# Editing a nanobody against a helix-turn-helix protein

The target is a helix-turn-helix domain-containing protein from Eubacteriales.

Target sequence: MSMLRLKRKRLMLNQTNASIVLGIDNTYLSLIENKKRFNISNDLFFKICTLYQVSSEELKLFLNKEN

Starting nanobody, numbered sequentially along the chain: QVQLVESGGGLVQPGGSLRLSCVASGFTSSSSTVNIYGWFRQAPGKEREGLSRIITVGGTYTSYSDSVKGRFTISRDNAKNTVYLQMNSLKPEDTAVYYCARNDFDLDSYSLKTYWGQGTQVTVSS

A model of the two together, with the target as the first chain:
């Protein structure tokens, strides 16, 4: 189970809800959560940190291609 | 002063229905902020449980926990600043204090503020 998916589910947000709040396509969010997209804008990076309640360090580790 | 006030709780028999209301007052509107409402509940000796979320951004988007999906419906009346929880087919297991919650996610400042109501008691008993 993806760390981001677990964090999102604990907030009672399905993936569609989160994508609407973040202002991105649901498919794009799915790629991020499934570790199939690693390079994201700084703006989106901090929005995910805030909405999902994860630290920038945690998210950087998650988005590391080697993991 | 910002405030969320729940109402509509009470005593109901198993199989019955209740409609909870959550009135939001004192909140400032902002085009950069997304408002996320939800309903949560807490039974004595148990952890608080999330039940439903509603988001209105160009359209209305909802989600439900498995424990209430198909029985409970969340809705929002923007003109009245009110969120509702329609609860049908109530069971004794639904006995709890029900809380309205609001998250304000500011897209420009990367902030998330959380507000809770004081709760309304729902008791399902024969």
């Amino acid at each position: 189970m993806s760390m981001l998916r677990l964090k999102r589910k604990r907030l009672m947000l399905n993936q569609t809800n989160a994508s609407i709040v973040l202002g991105i396509d649901n498919t794009y969010l799915s790629l991020i959560e499934n570790k199939k997209r690693f390079n994201i804008s700084n703006d989106l990076f901090f929005k995910i940190c805030t909405l999902y309640q994860v630290s920038s360090e945690e998210l950087k580790l998650f988005l590391n291609k080697e993991n | 002063q910002v405030q969320l006030v729940e109402s509509g709780g009470g005593l109901v028999q198993p199989g019955g229905s209740l409609r909870l209301s959550c009135v939001a007052s004192g909140f400032t509107s902002s085009s950069s902020t997304v408002n996320i409402y939800g309903w949560f509940r807490q039974a004595p000796g148990k952890e608080r449980e999330g039940l439903s979320r509603i988001i209105t951004v160009g359209g209305t988007y909802t989600s439900y926990s498995d424990s209430v999906k198909g029985r409970f419906t969340i809705s929002r009346d923007n003109a009245k600043n009110t969120v509702y929880l329609q609860m049908n087919s109530l069971k004794p297991e639904d006995t709890a204090v029900y809380y309205c919650a609001r998250n304000d996610f500011d897209l420009d400042s990367y902030s998330l503020k959380t507000y809770w109501g004081q709760g309304t008691q729902v008791t399902v008993s024969s």

All structures and binding effects described here are computed predictions, not measurements.

## CDR3 beside target D43

The first mutant carries Y110F in the binder's CDR3, and predicted affinity decreases sharply. Y110 lies against target D43, F46 and K47, with a hydrogen bond to D43 and another from its backbone to target T50. Phenylalanine preserves the packing and the backbone bond but has no hydroxyl to offer D43. That loss probably explains the result, and new contacts from binder Y61 and T62 to target T16 and N14 do not compensate. The starting design remains the parent sequence, the best so far and the basis for the next edit.

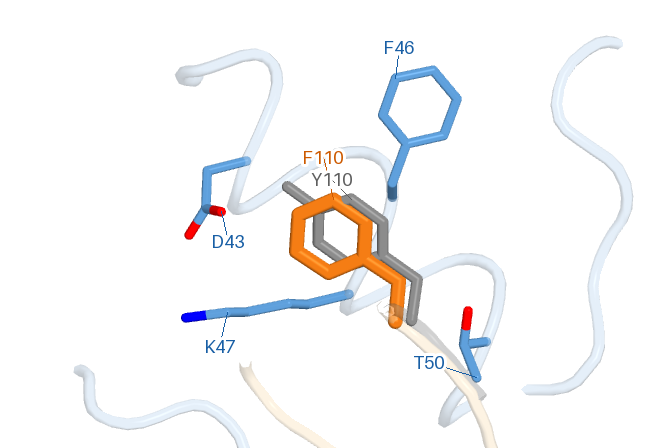
Y110F beside target D43, F46, K47 and T50, with the old side chain in gray, the new one in orange and target residues in blue. Only one of the repeated predictions is pictured each time, with dashes for its possible hydrogen bonds; the description keeps to bonds found in a majority of the models.

## CDR2 and the target loop around M12

With R53F, the modelled interface deteriorates greatly. Binder R53 rests on target M12 and hydrogen-bonds to the backbone of target L11. Phenylalanine still touches M12, but its ring cannot donate a hydrogen bond, and binder S63 also stops packing against target N14. Nonpolar contact alone seems insufficient here.

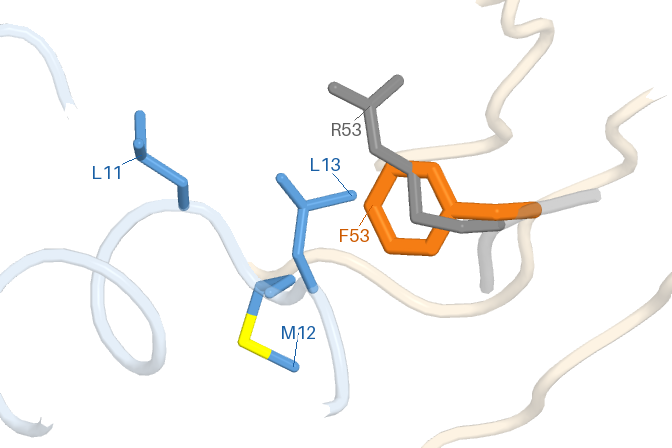
R53F with target L11, M12 and L13.

R53D also has a strongly negative predicted effect. The model cannot place this mutant reliably, so there are no new contacts to compare. Aspartate is short and normally accepts hydrogen bonds, making it an unlikely substitute for arginine opposite a backbone carbonyl. The parent sequence keeps R53.

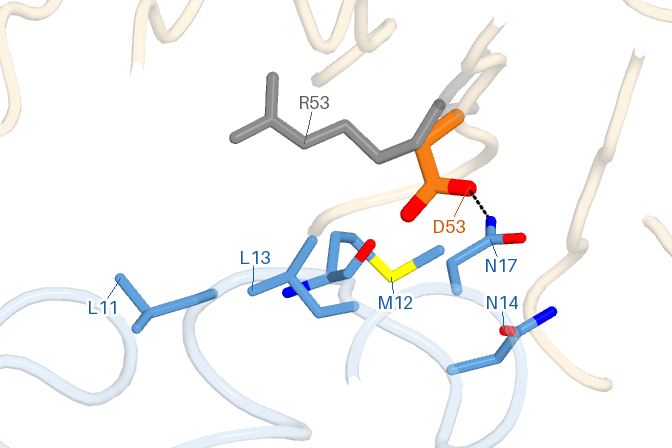
R53D with target L11, M12, L13, N14 and N17.

## CDR3 around target K47

The edit L107T is expected to enhance affinity, and this mutant becomes the parent sequence. Leucine and threonine both lean on target K47. Threonine is smaller and more polar, but it makes no new interaction with the target, so the contacts leave the gain unexplained.

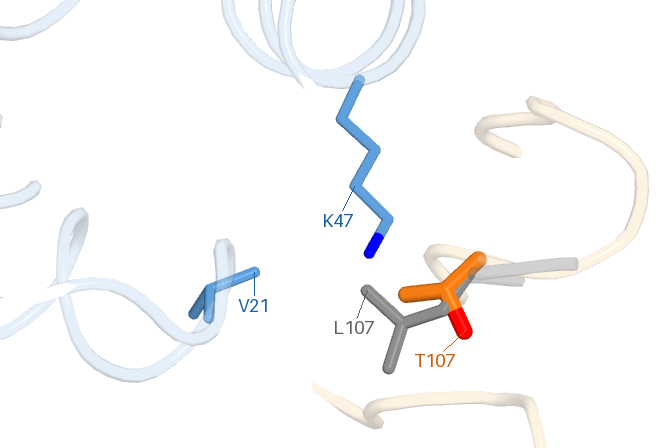
L107T near target V21 and K47.

F105L is far inferior by the score. Binder F105 spans target V21, K47, T50 and L51, whereas leucine reaches only T50 and L51. Both side chains are hydrophobic, so the likely difference is shape: the broad ring bridges the target helix bearing V21 and the one bearing K47, while leucine covers less of this surface. F105 is retained.

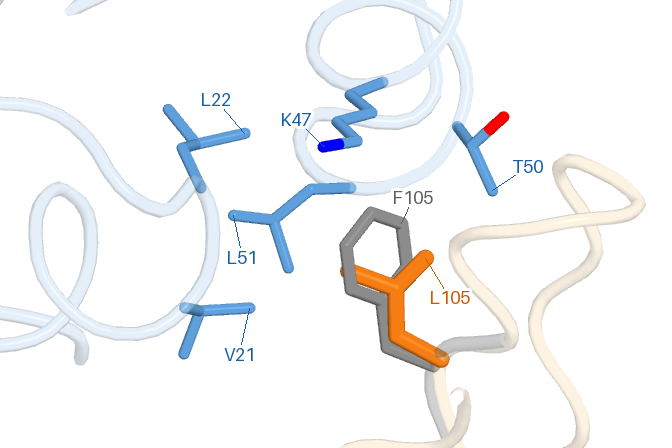
F105L among target V21, L22, K47, T50 and L51.

Predicted affinity decreases with T107D. Aspartate maintains threonine's contact with target K47 and even adds a salt bridge to it. One possible reading is that the ion pair does not repay the cost of drawing charged groups out of water. An attractive-looking contact need not be a net gain.

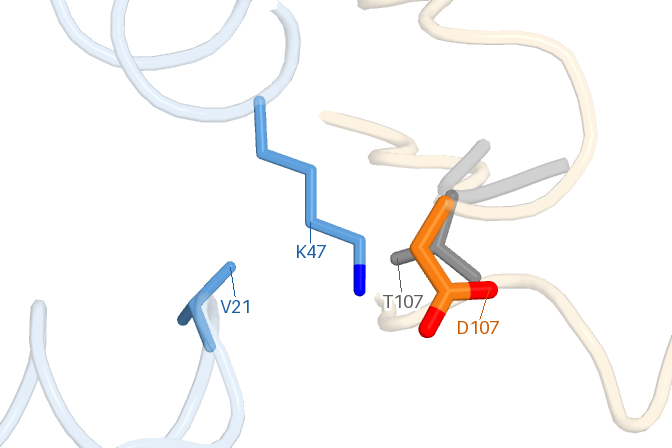
T107D near target V21 and K47.

T107F leaves predicted affinity about the same. Where threonine sits against target K47, phenylalanine only grazes target D43 and K47. Since a large nonpolar ring does about as well as threonine, neither small size nor polarity alone accounts for the earlier gain over leucine. T107 stays in the parent sequence.

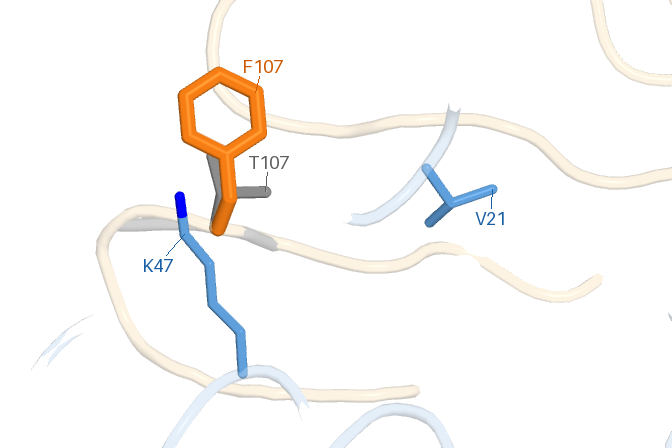
T107F near target V21 and K47.

## CDR1 against target V21

I36D is expected to reduce affinity substantially. Binder I36 makes a nonpolar contact with target V21, and the aspartate mutant yields no dependable bound arrangement. A plausible cause is the charge, which would give up water near a hydrophobic surface without gaining a partner. The edit is dropped.

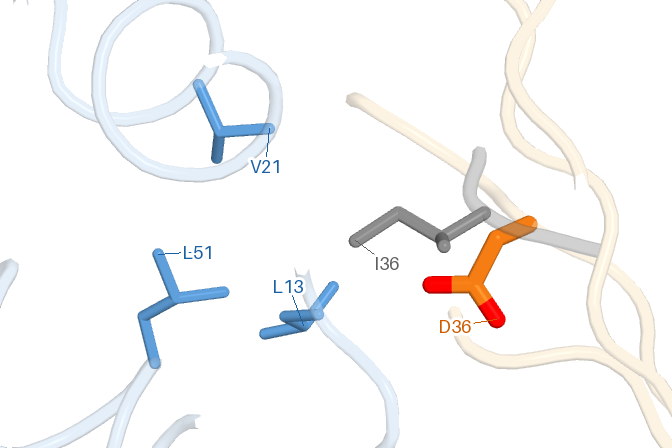
I36D with target L13, V21 and L51.

## CDR3 along the target helix from D43 to T50

For Y110N, the predicted effect is large and negative. Asparagine hydrogen-bonds to target T50 and the backbone of target F46, and also packs against T50. However, it gives up the tyrosine's bond to target D43 and its packing across D43, F46 and K47. The new polar contacts apparently cannot replace what the ring and its hydroxyl supply together.

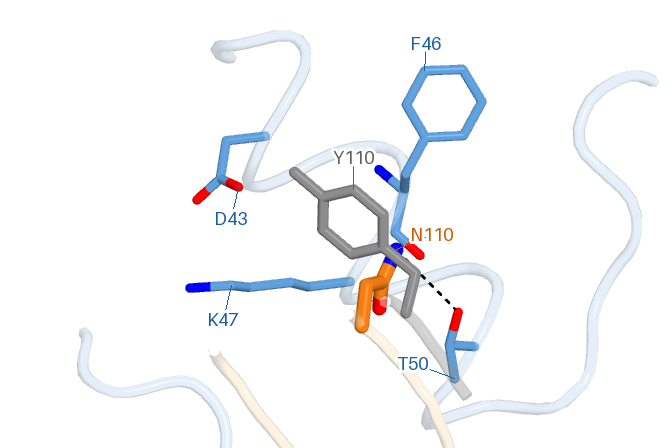
Y110N with target D43, F46, K47 and T50.

The Y110L mutant is inferior to the parent sequence by the score. Leucine holds on to target F46 and K47 but loses all contact with target D43, along with the backbone bond to target T50. Elsewhere, binder F40 meets target M12 and binder L112 meets target L51. The retained and added packing may be why the penalty is milder than with asparagine. Y110 remains in place.

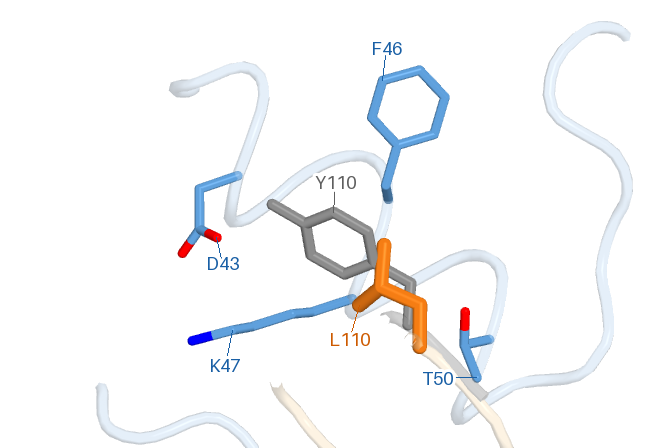
Y110L with target D43, F46, K47 and T50.

## CDR2 at target I20

With V57K, predicted affinity increases. Valine simply touches target I20, while lysine keeps that contact and adds a hydrogen bond to the I20 backbone. Lysine's hydrocarbon stem can pack much as a nonpolar residue does, and its amino group can reach a carbonyl. Carbonyls near the end of a helix, as here, often lack a partner within the helix, which may make this bond worthwhile. The parent sequence now carries both L107T and V57K.

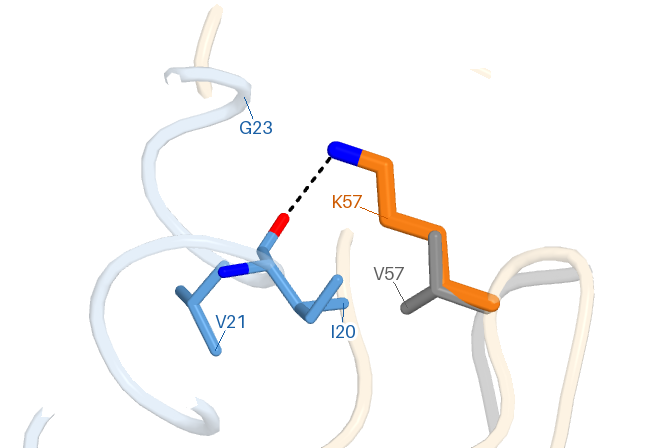
V57K with target I20, V21 and G23.

## CDR1 and CDR3, in and around the contact surface

V34I has an essentially neutral predicted effect and is not adopted. This CDR1 position touches target V21 with either side chain. Isoleucine's extra carbon finds no new partner, suggesting that valine already supplies what the site can use.

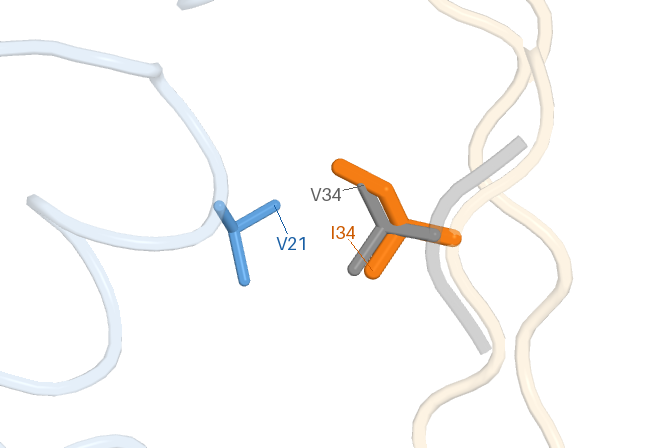
V34I beside target V21.

The modelled interface is about as good with N103T in CDR3 as without it. Neither asparagine nor threonine has a lasting contact with the target, which fits the lack of effect. Binder L112 gains a contact with target L51, to no evident benefit, and the parent sequence keeps N103.

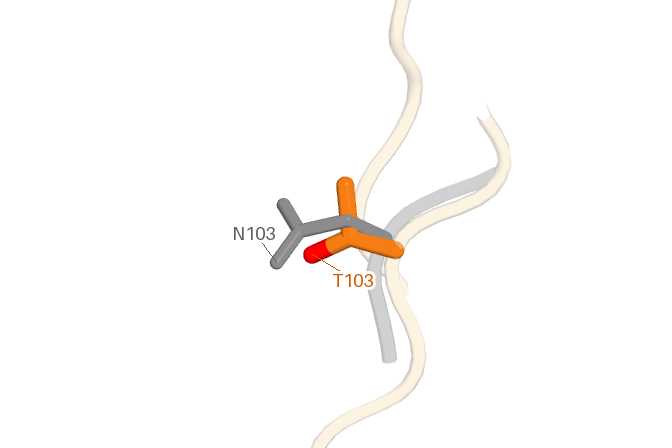
N103T, with no target residue near enough to show.

Y110F, now made in the parent sequence containing T107 and K57, is expected to reduce affinity. Phenylalanine retains the packing on target F46 and K47 and the backbone bond to target T50, but it neither bonds to nor touches target D43. Binder F40 picks up target M12. The penalty is smaller than in the starting design, for reasons the contacts do not settle. Still, every replacement tried for Y110 loses the D43 bond and fares worse, which points to a role for the hydroxyl. Tyrosine stays.

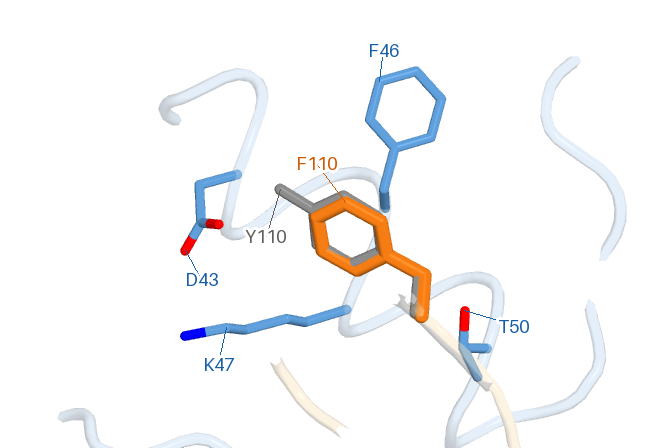
Y110F in the updated parent sequence, with target D43, F46, K47 and T50.

S29Y in CDR1 is level with the parent sequence by the score. Neither serine nor the much larger tyrosine engages the target consistently, so the added ring presumably has nothing to act on. The edit is not carried forward.

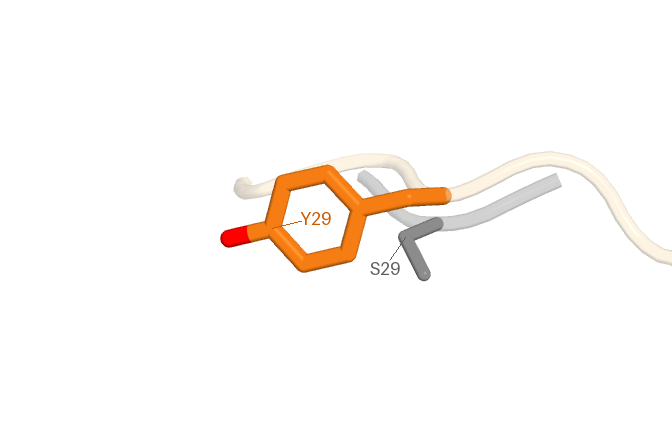
S29Y, with no target residue close enough to draw.

Predicted affinity holds roughly steady with I36M. Isoleucine contacts target V21, while the longer methionine also reaches target L13 and L51, and binder F40 comes against target M12. The cost of ordering a flexible side chain may cancel the extra packing. Taken with I36D, this suggests that the position tolerates another nonpolar shape but not a negative charge. I36 is kept.

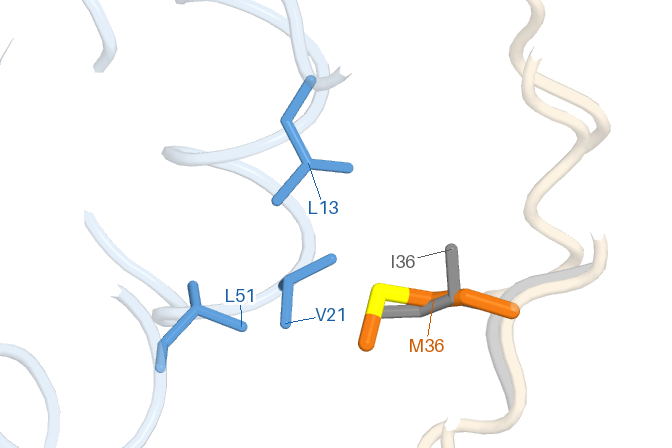
I36M with target L13, V21 and L51.

## The whole interface

The best design combines L107T and V57K, and it is far superior to the starting nanobody by the score. Its interface is predicted with confidence.

Final sequence: QVQLVESGGGLVQPGGSLRLSCVASGFTSSSSTVNIYGWFRQAPGKEREGLSRIITKGGTYTSYSDSVKGRFTISRDNAKNTVYLQMNSLKPEDTAVYYCARNDFDTDSYSLKTYWGQGTQVTVSS

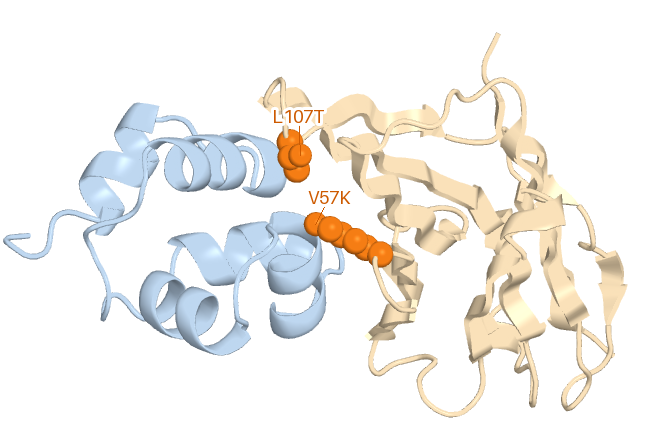
The final complex, with the target in pale blue, the binder in pale orange and the side chains changed by L107T and V57K as orange spheres.

The predictions favor a binder that covers target I20 and V21 with nonpolar surface. Binder V34, I36, I55 and Y61 provide that cover, although I55 and Y61 are untested by edits, and the ring of F105 extends it to target K47, T50 and L51. Isoleucine at binder position 34 and methionine at 36 are tolerated without gain.

Around this patch, the models prefer long side chains that both pack and donate a hydrogen bond: binder R53 to the backbone of target L11, binder K57 to the backbone of target I20, and binder Y110 to target D43. At binder position 107, threonine is favored over leucine and aspartate, with phenylalanine about equal to it.

The predictions argue against aspartate at binder positions 36, 53 and 107, against shrinking F105 to leucine, and against giving up the hydrogen bonds of R53 or Y110. They show no benefit from the edits at binder positions 29 and 103, which make no stable contact with the target.